Scientist: One histidine stands out on this target: it sits in a loop just ahead of an asparagine and a proline, and three residues of the nanobody's first CDR loop gather on it. The target is an ATPase AAA-type core domain-containing protein from Dysgonomonas sp., perhaps one domain of it. Both chains are numbered sequentially from their first residue.

Target sequence: MVIEQLYYYATHNPSFAGDLNKGILLQGKYGCGKTILLETYSLLHNHIVKKFCLNQPLLLFIKSVELQEQIIRQSVKMFVQRPLIIDEFGREPKTAQDYGNINRPISELLSLRSDAGTLTHGTTNFILDTLSSEEFYGRMIGYRLKAMFNFITLQGESRRH

Starting nanobody: QVQLVESGGGLVQAGDSLRLSCAASGRTFSTYTMGWFRQAPGKERERVASINRGGGYTDYADSVKGRFTISRDNAKRTLYLQMNTLKPEDTAVYYCAAISGLGTVYWGQGTQVTVSS

A model of the two together, with the target as the first chain:
Amino acid sequence: MVIEQLYYYATHNPSFAGDLNKGILLQGKYGCGKTILLETYSLLHNHIVKKFCLNQPLLLFIKSVELQEQIIRQSVKMFVQRPLIIDEFGREPKTAQDYGNINRPISELLSLRSDAGTLTHGTTNFILDTLSSEEFYGRMIGYRLKAMFNFITLQGESRRH
Amino acid sequence: QVQLVESGGGLVQAGDSLRLSCAASGRTFSTYTMGWFRQAPGKERERVASINRGGGYTDYADSVKGRFTISRDNAKRTLYLQMNTLKPEDTAVYYCAAISGLGTVYWGQGTQVTVSS
């Protein structure tokens, strides 16, 4: 059951069916609760960091569209190492103009975070095949997504069908 | 989910160096944020240093910054604390901690560090 697996993940329990070294990408239709689950996780994580005075970077929960805007304003380097939950993967514009150059800020970030091994979580309405298509992130980023994430489908059908 | 055993403590002179190790049992070591904490007699346990699961973010209490270095080797399931330029005020029991996302903390039994002047 998805909730049981997420509990195993959050408690570092070896009964988790996937890889505890990867992040969580929740897939499902709009309104299935995936955003709320990961946002709640970010609040719990940040509470623990503060409770134990770890002074570790707080987990940033941010929509993919807003993250793209922040990368353009600041730089991708600001987001490579910090813990992130990227909400709504795939809904951002895939290209952005910057000083006359076309670039792909989210694709670039994903590549850099994959290389750094930085823990990344997210939500998406899209299946991996769609995210891997050339219209979205392309095949090479698609391979990186496989390496970065446990793909967990939250059953929108149980709540909407 | 993880058991932790500290080693490397002992009695040393002020100015000496010491390296603490924390060996973890279990496959999940690489998934934890880790920390070193210490507790001197009559005082509350305090954070000494912390390190994220990937090792890219380290942080230190002001009292040890520049003297202590936290590191981890996920392949060996070991956390380290290199302690240089030790002072008598560093005297404490040192604890290794693994911190889960839901607030469960796994503690080692501790190793005594005593720094004489």

So the histidine is the target's H12. What else does the starting design hold?

Colleague: CDR1 covers H12, P14, L20 and N21 of the target, CDR2 runs along its L54 to P57 stretch, and CDR3 lies against its helices. Keep in mind that the structures and the effects on binding all come from a prediction model: they are reasonable guesses, and nothing here has been measured.

Scientist: Start with T31Y/Y57R, one swap in CDR1 and one in CDR2.

Colleague: A large predicted loss, so the starting design stays the best so far. The nanobody's T31 bonds to the target's H12 through both backbone and side chain, and also touches L20. Its Y57 lies on P57, Q81 and R82. The model finds no reliable placement for the variant. An arginine at 57 would bring positive charge near the target's R82, which may contribute, but the two swaps can't be separated.

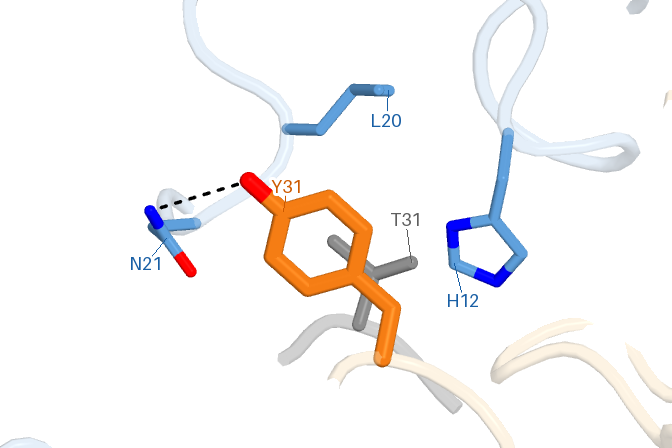
T31Y in close-up, with the old side chain in gray, the new one in orange and the target's H12, L20 and N21 in blue. These views use one predicted model apiece and draw its polar contacts as dashes; a bond that most other predictions lack is treated as absent in the text.

Scientist: And T31F/I99Y, pairing CDR1 with CDR3?

Colleague: Far inferior by the score; the starting design remains the reference. Phenylalanine can't make the side-chain hydrogen bond that T31 gives H12. I99 rests on the target's L54, a greasy contact where tyrosine adds a polar hydroxyl. Either could hurt, and the modelled pose is too uncertain to say which.

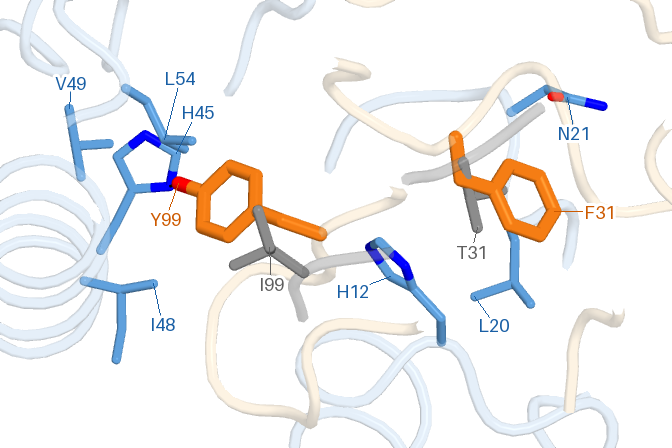
T31F and I99Y in close-up, with target residues including H12, L20, I48 and L54.

Scientist: What about T31I/I51L, where the second swap is in CDR2?

Colleague: It is expected to be a much weaker binder, and is not kept. Isoleucine also lacks the hydroxyl that T31 offers H12. I51 has only a faint contact with the target's Q56, so position 31 looks the likelier cause, though the pair leaves that open.

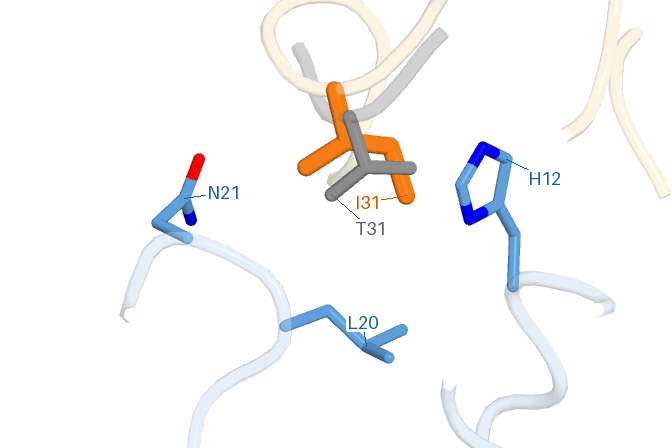
T31I in close-up, with the target's H12, L20 and N21.

Scientist: Next door in CDR1, take Y32R on its own.

Colleague: A large predicted loss, and this time one swap accounts for it. The nanobody's Y32 lays its aromatic ring against the target's H12. Arginine is long and charged, with no ring to replace that contact, and the interface is no longer modelled with confidence. The starting design stands.

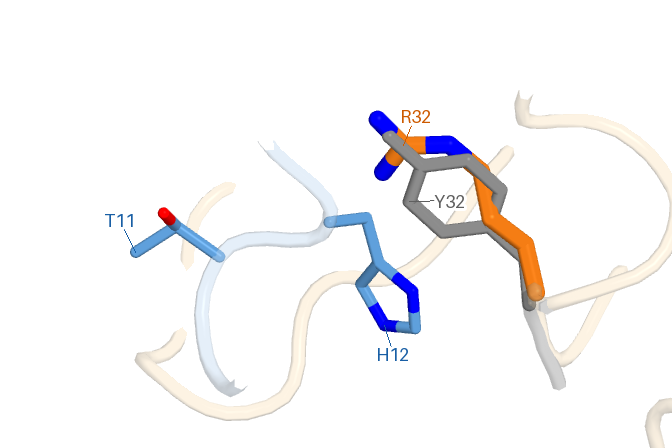
Y32R in close-up, with the target's T11 and H12.

Scientist: Y32Q removes the ring without adding charge. How does it do?

Colleague: Much worse than the best design so far, by the score. Since glutamine is neutral, charge alone can't explain the failures here; losing the aromatic face on H12 is the simpler inference. Again, no dependable pose emerges.

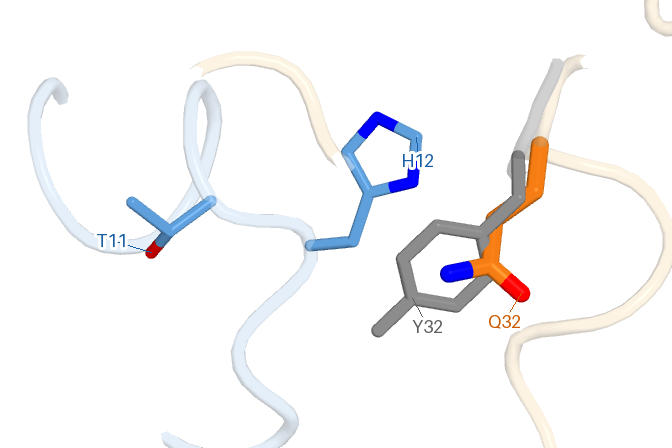
Y32Q in close-up, with the target's T11 and H12.

Scientist: Now T31V/G56R, in CDR1 and CDR2.

Colleague: Practically no change predicted, so the starting design is retained. V31 keeps the backbone hydrogen bond to H12 but loses the side-chain one, while touching H12, L20 and N21. R56, where glycine had no steady contact, now bonds to the target's Q81. Against that, the nanobody's R47 loses its bond to the backbone of C53, and R53 its contact with L119. Gains and losses may simply offset each other.

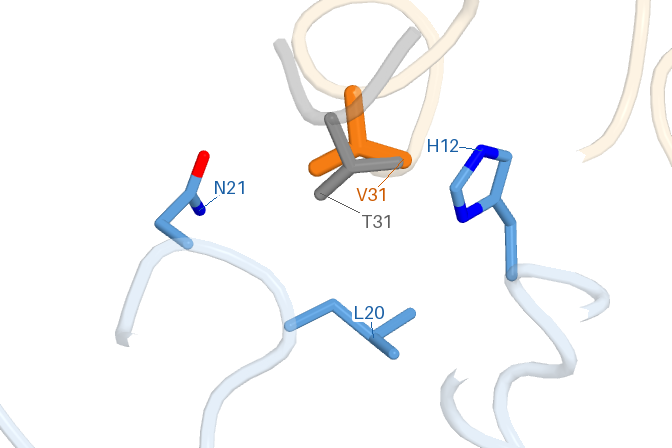
T31V in close-up, with the target's H12, L20 and N21.

Scientist: Y32F/R53L keeps a ring in CDR1 and changes an arginine in CDR2.

Colleague: A steep predicted loss, with nothing carried forward. F32 could still offer H12 an aromatic face, so the other swap deserves suspicion. R53 bonds to the backbone of the target's L20 and rests on L119; leucine can't form that hydrogen bond. Still, Y32F was not tested alone.

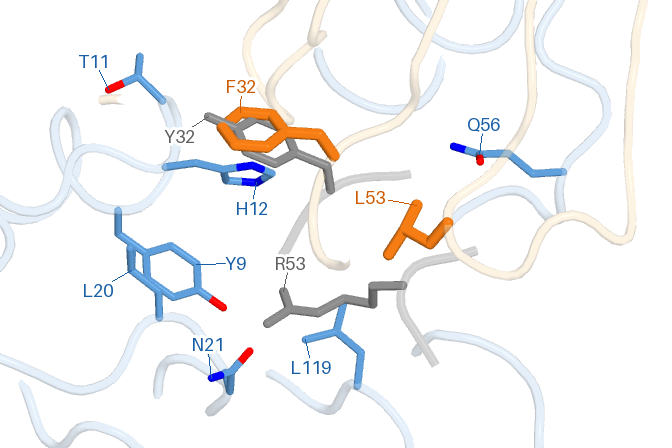
Y32F and R53L in close-up, with target residues including H12, L20 and L119.

Scientist: R53K/L102N keeps the positive charge at 53 and puts a polar residue into CDR3.

Colleague: It is expected to bind far more weakly, so the starting design holds. L102 nestles among the target's Y7, A10, T11 and L44, and a polar asparagine suits that largely nonpolar pocket poorly. Lysine might still reach the L20 backbone, but the model is unsure of the whole arrangement, and the blame can't be divided.

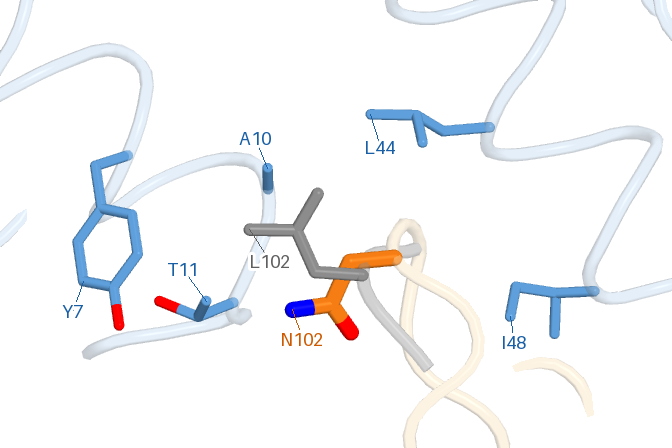
L102N laid onto the earlier design's pose, with the target's Y7, A10, T11, L44 and I48.

Scientist: Back to CDR2, with Y57D alone.

Colleague: Strongly inferior by the score, and dropped. Y57 spreads over the target's P57, Q81 and R82, with a side-chain bond to the backbone of R82. Aspartate is small and charged, and gives up that broad aromatic contact. Its negative charge near R82 doesn't rescue it in the prediction.

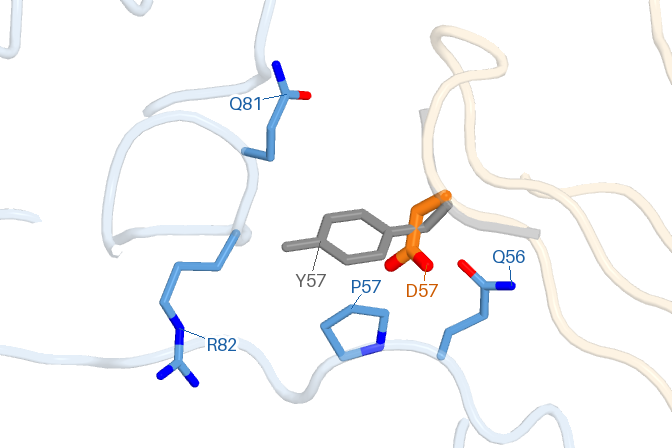
Y57D laid onto the earlier design's pose, with the target's Q56, P57, Q81 and R82.

Scientist: T31S/R53H looks milder, since serine keeps a hydroxyl.

Colleague: Even so, a large predicted loss; the starting design is still the best. Serine could in principle bond to H12 as T31 does, but it lacks threonine's methyl group. Histidine is shorter than arginine, so the contacts of R53 with L20 and L119 may suffer. No trustworthy pose shows which swap matters more.

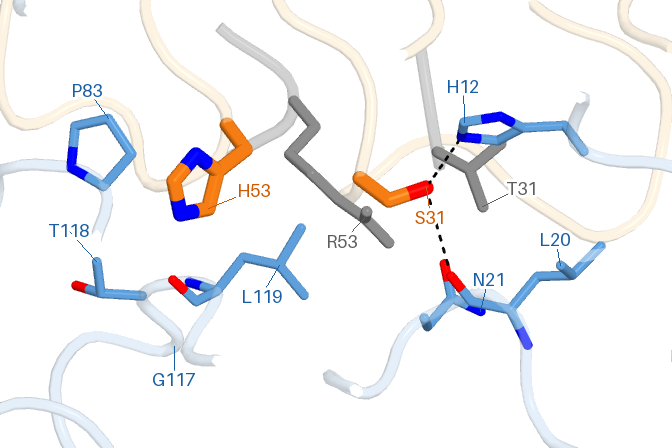
T31S and R53H in close-up, with target residues including H12, L20, N21 and L119.

Scientist: S30P/T33I, both in CDR1?

Colleague: A predicted gain, and both swaps carry forward. The contacts don't explain it well. P30 gives up the hydrogen bond S30 made to the target's N21, and I33 only grazes H45, L54 and Q56, much as T33 grazed the last two. Y57 also loses its contact with R82. Which swap helps is unresolved.

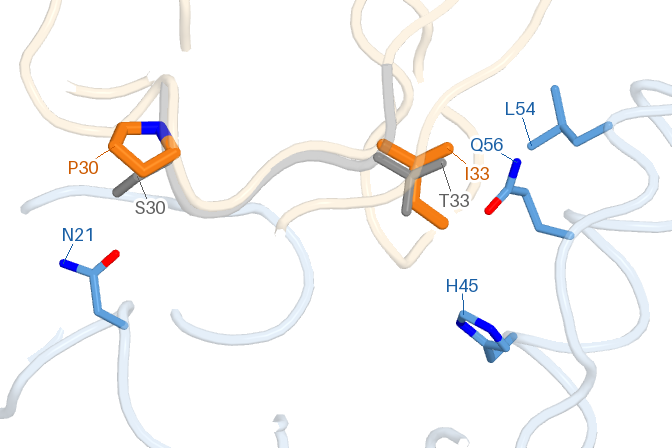
S30P and T33I in close-up, with the target's N21, H45, L54 and Q56.

Scientist: On that new best, try I99V in CDR3.

Colleague: It is expected to be a weaker binder, though not drastically, and I99 stays. Valine is smaller: it leaves the target's L54 and touches I48 instead. The pose shifts, and although I33 gains contacts with L54 and Q56, T31 loses L20, G101 its backbone bond to H12, and L102 its touch on T11. Less nonpolar bulk at 99 probably anchors the loop less well.

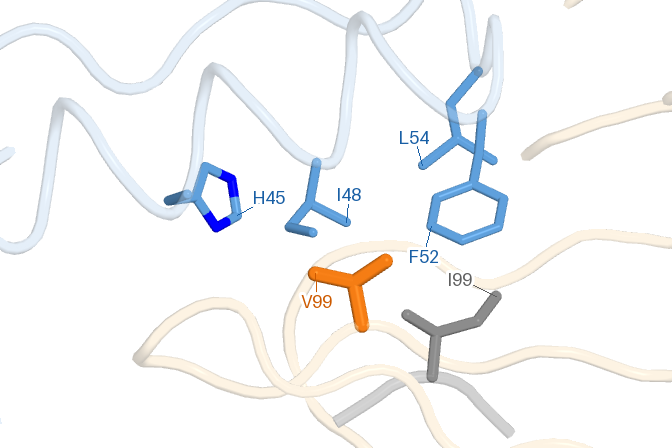
I99V in close-up, with the target's H45, I48, F52 and L54.

Scientist: Y57F, then, which removes only a hydroxyl.

Colleague: Superior by the score, so F57 joins the best design so far. In that design, Y57 no longer bonds to the backbone of R82, so its hydroxyl had no listed partner to lose. F57 keeps the backbone hydrogen bond to the target's Q56 and the contact with P57, trading its touch on Q56 for one on Q81. An unpaired hydroxyl may have been a small burden.

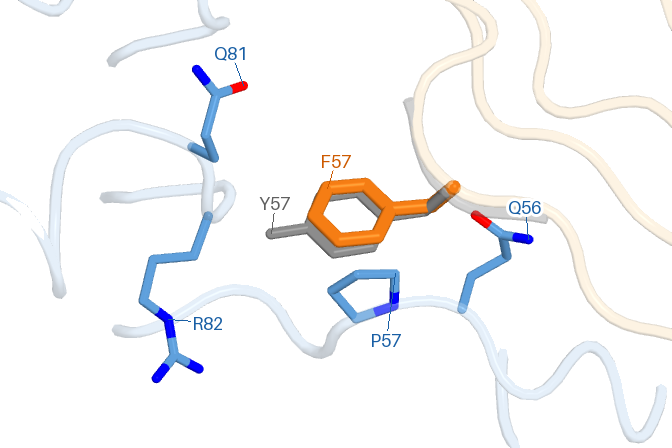
Y57F in close-up, with the target's Q56, P57, Q81 and R82.

Scientist: What of T31E/Y32L, neighbours in CDR1?

Colleague: A severe predicted loss; neither is kept. Glutamate puts a negative charge where T31 bonded to H12, and leucine takes away the ring that Y32 laid on the same histidine. Both changes strike one spot, and the model can't place the result confidently.

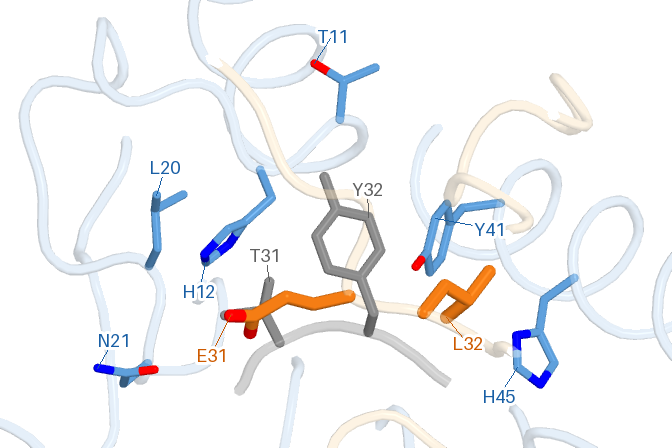
T31E and Y32L in close-up, with target residues including H12, L20, Y41 and H45.

Scientist: Last, P30S/I99F: one swap restores the original serine, the other enlarges the CDR3 side chain.

Colleague: A predicted gain, and both are adopted. S30 regains its hydrogen bond to N21. F99 reaches I48, F52 and L54, where I99 touched only L54, and the nanobody's F37 now meets L54 too. The larger nonpolar surface plausibly helps, though the serine may share the credit.

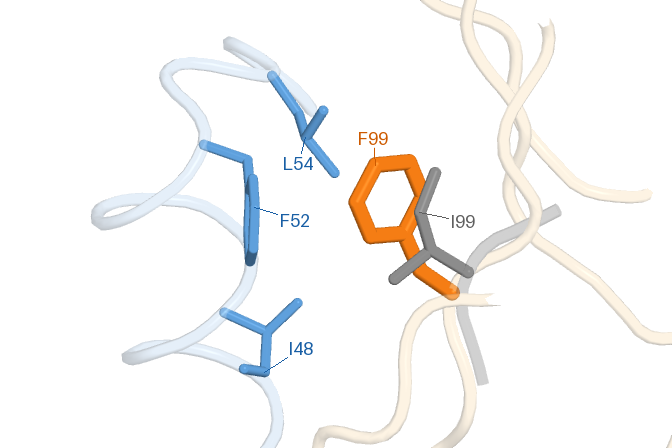
I99F in close-up, with the target's I48, F52 and L54.

Scientist: So where does that leave the sequence?

Colleague: The overall best carries T33I/Y57F/I99F relative to the start, and is predicted to be a far stronger binder than the starting design.

Final design: QVQLVESGGGLVQAGDSLRLSCAASGRTFSTYIMGWFRQAPGKERERVASINRGGGFTDYADSVKGRFTISRDNAKRTLYLQMNTLKPEDTAVYYCAAFSGLGTVYWGQGTQVTVSS

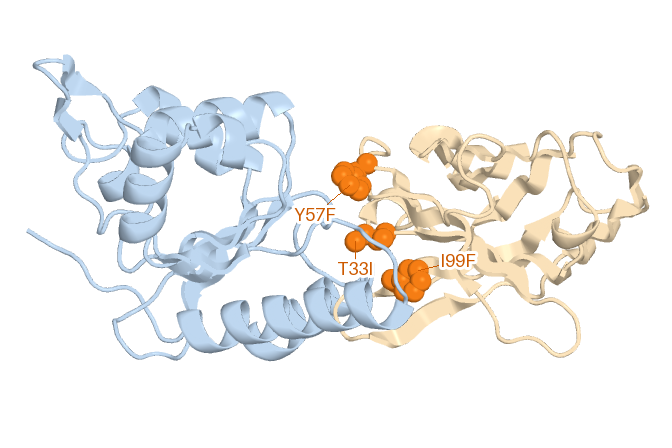
The whole final complex, with the target in pale blue, the binder in pale orange and the side chains that differ from the start as orange spheres.

Scientist: What does this target want from a binder?

Colleague: Around the target's H12, the predictions favor an aromatic residue at 32, ideally the original tyrosine: arginine and glutamine each failed alone. At 31, threonine is the safest choice. Valine was tolerated alongside G56R, while every other replacement failed in company with another swap.

Against the nonpolar patch of I48, F52 and L54, they favor a large, greasy side chain at 99. Valine fell short; phenylalanine did well alongside P30S, but tyrosine failed alongside T31F, so aromaticity alone is no guarantee. Leucine at 102 fits its mostly nonpolar pocket, with asparagine a doubtful substitute.

Along the Q56 and P57 edge, position 57 wants an uncharged aromatic: phenylalanine beat tyrosine, and aspartate failed alone. Arginine at 53 is worth keeping for L20 and L119, since leucine, lysine and histidine all appeared in failed pairs. Isoleucine at 33 looks favorable but was never isolated from S30P, and position 30 itself stays open, as both serine and proline appear in improved designs.

What to avoid, then, is charge at 57, loss of the ring at 32, and shrinking the side chain at 99.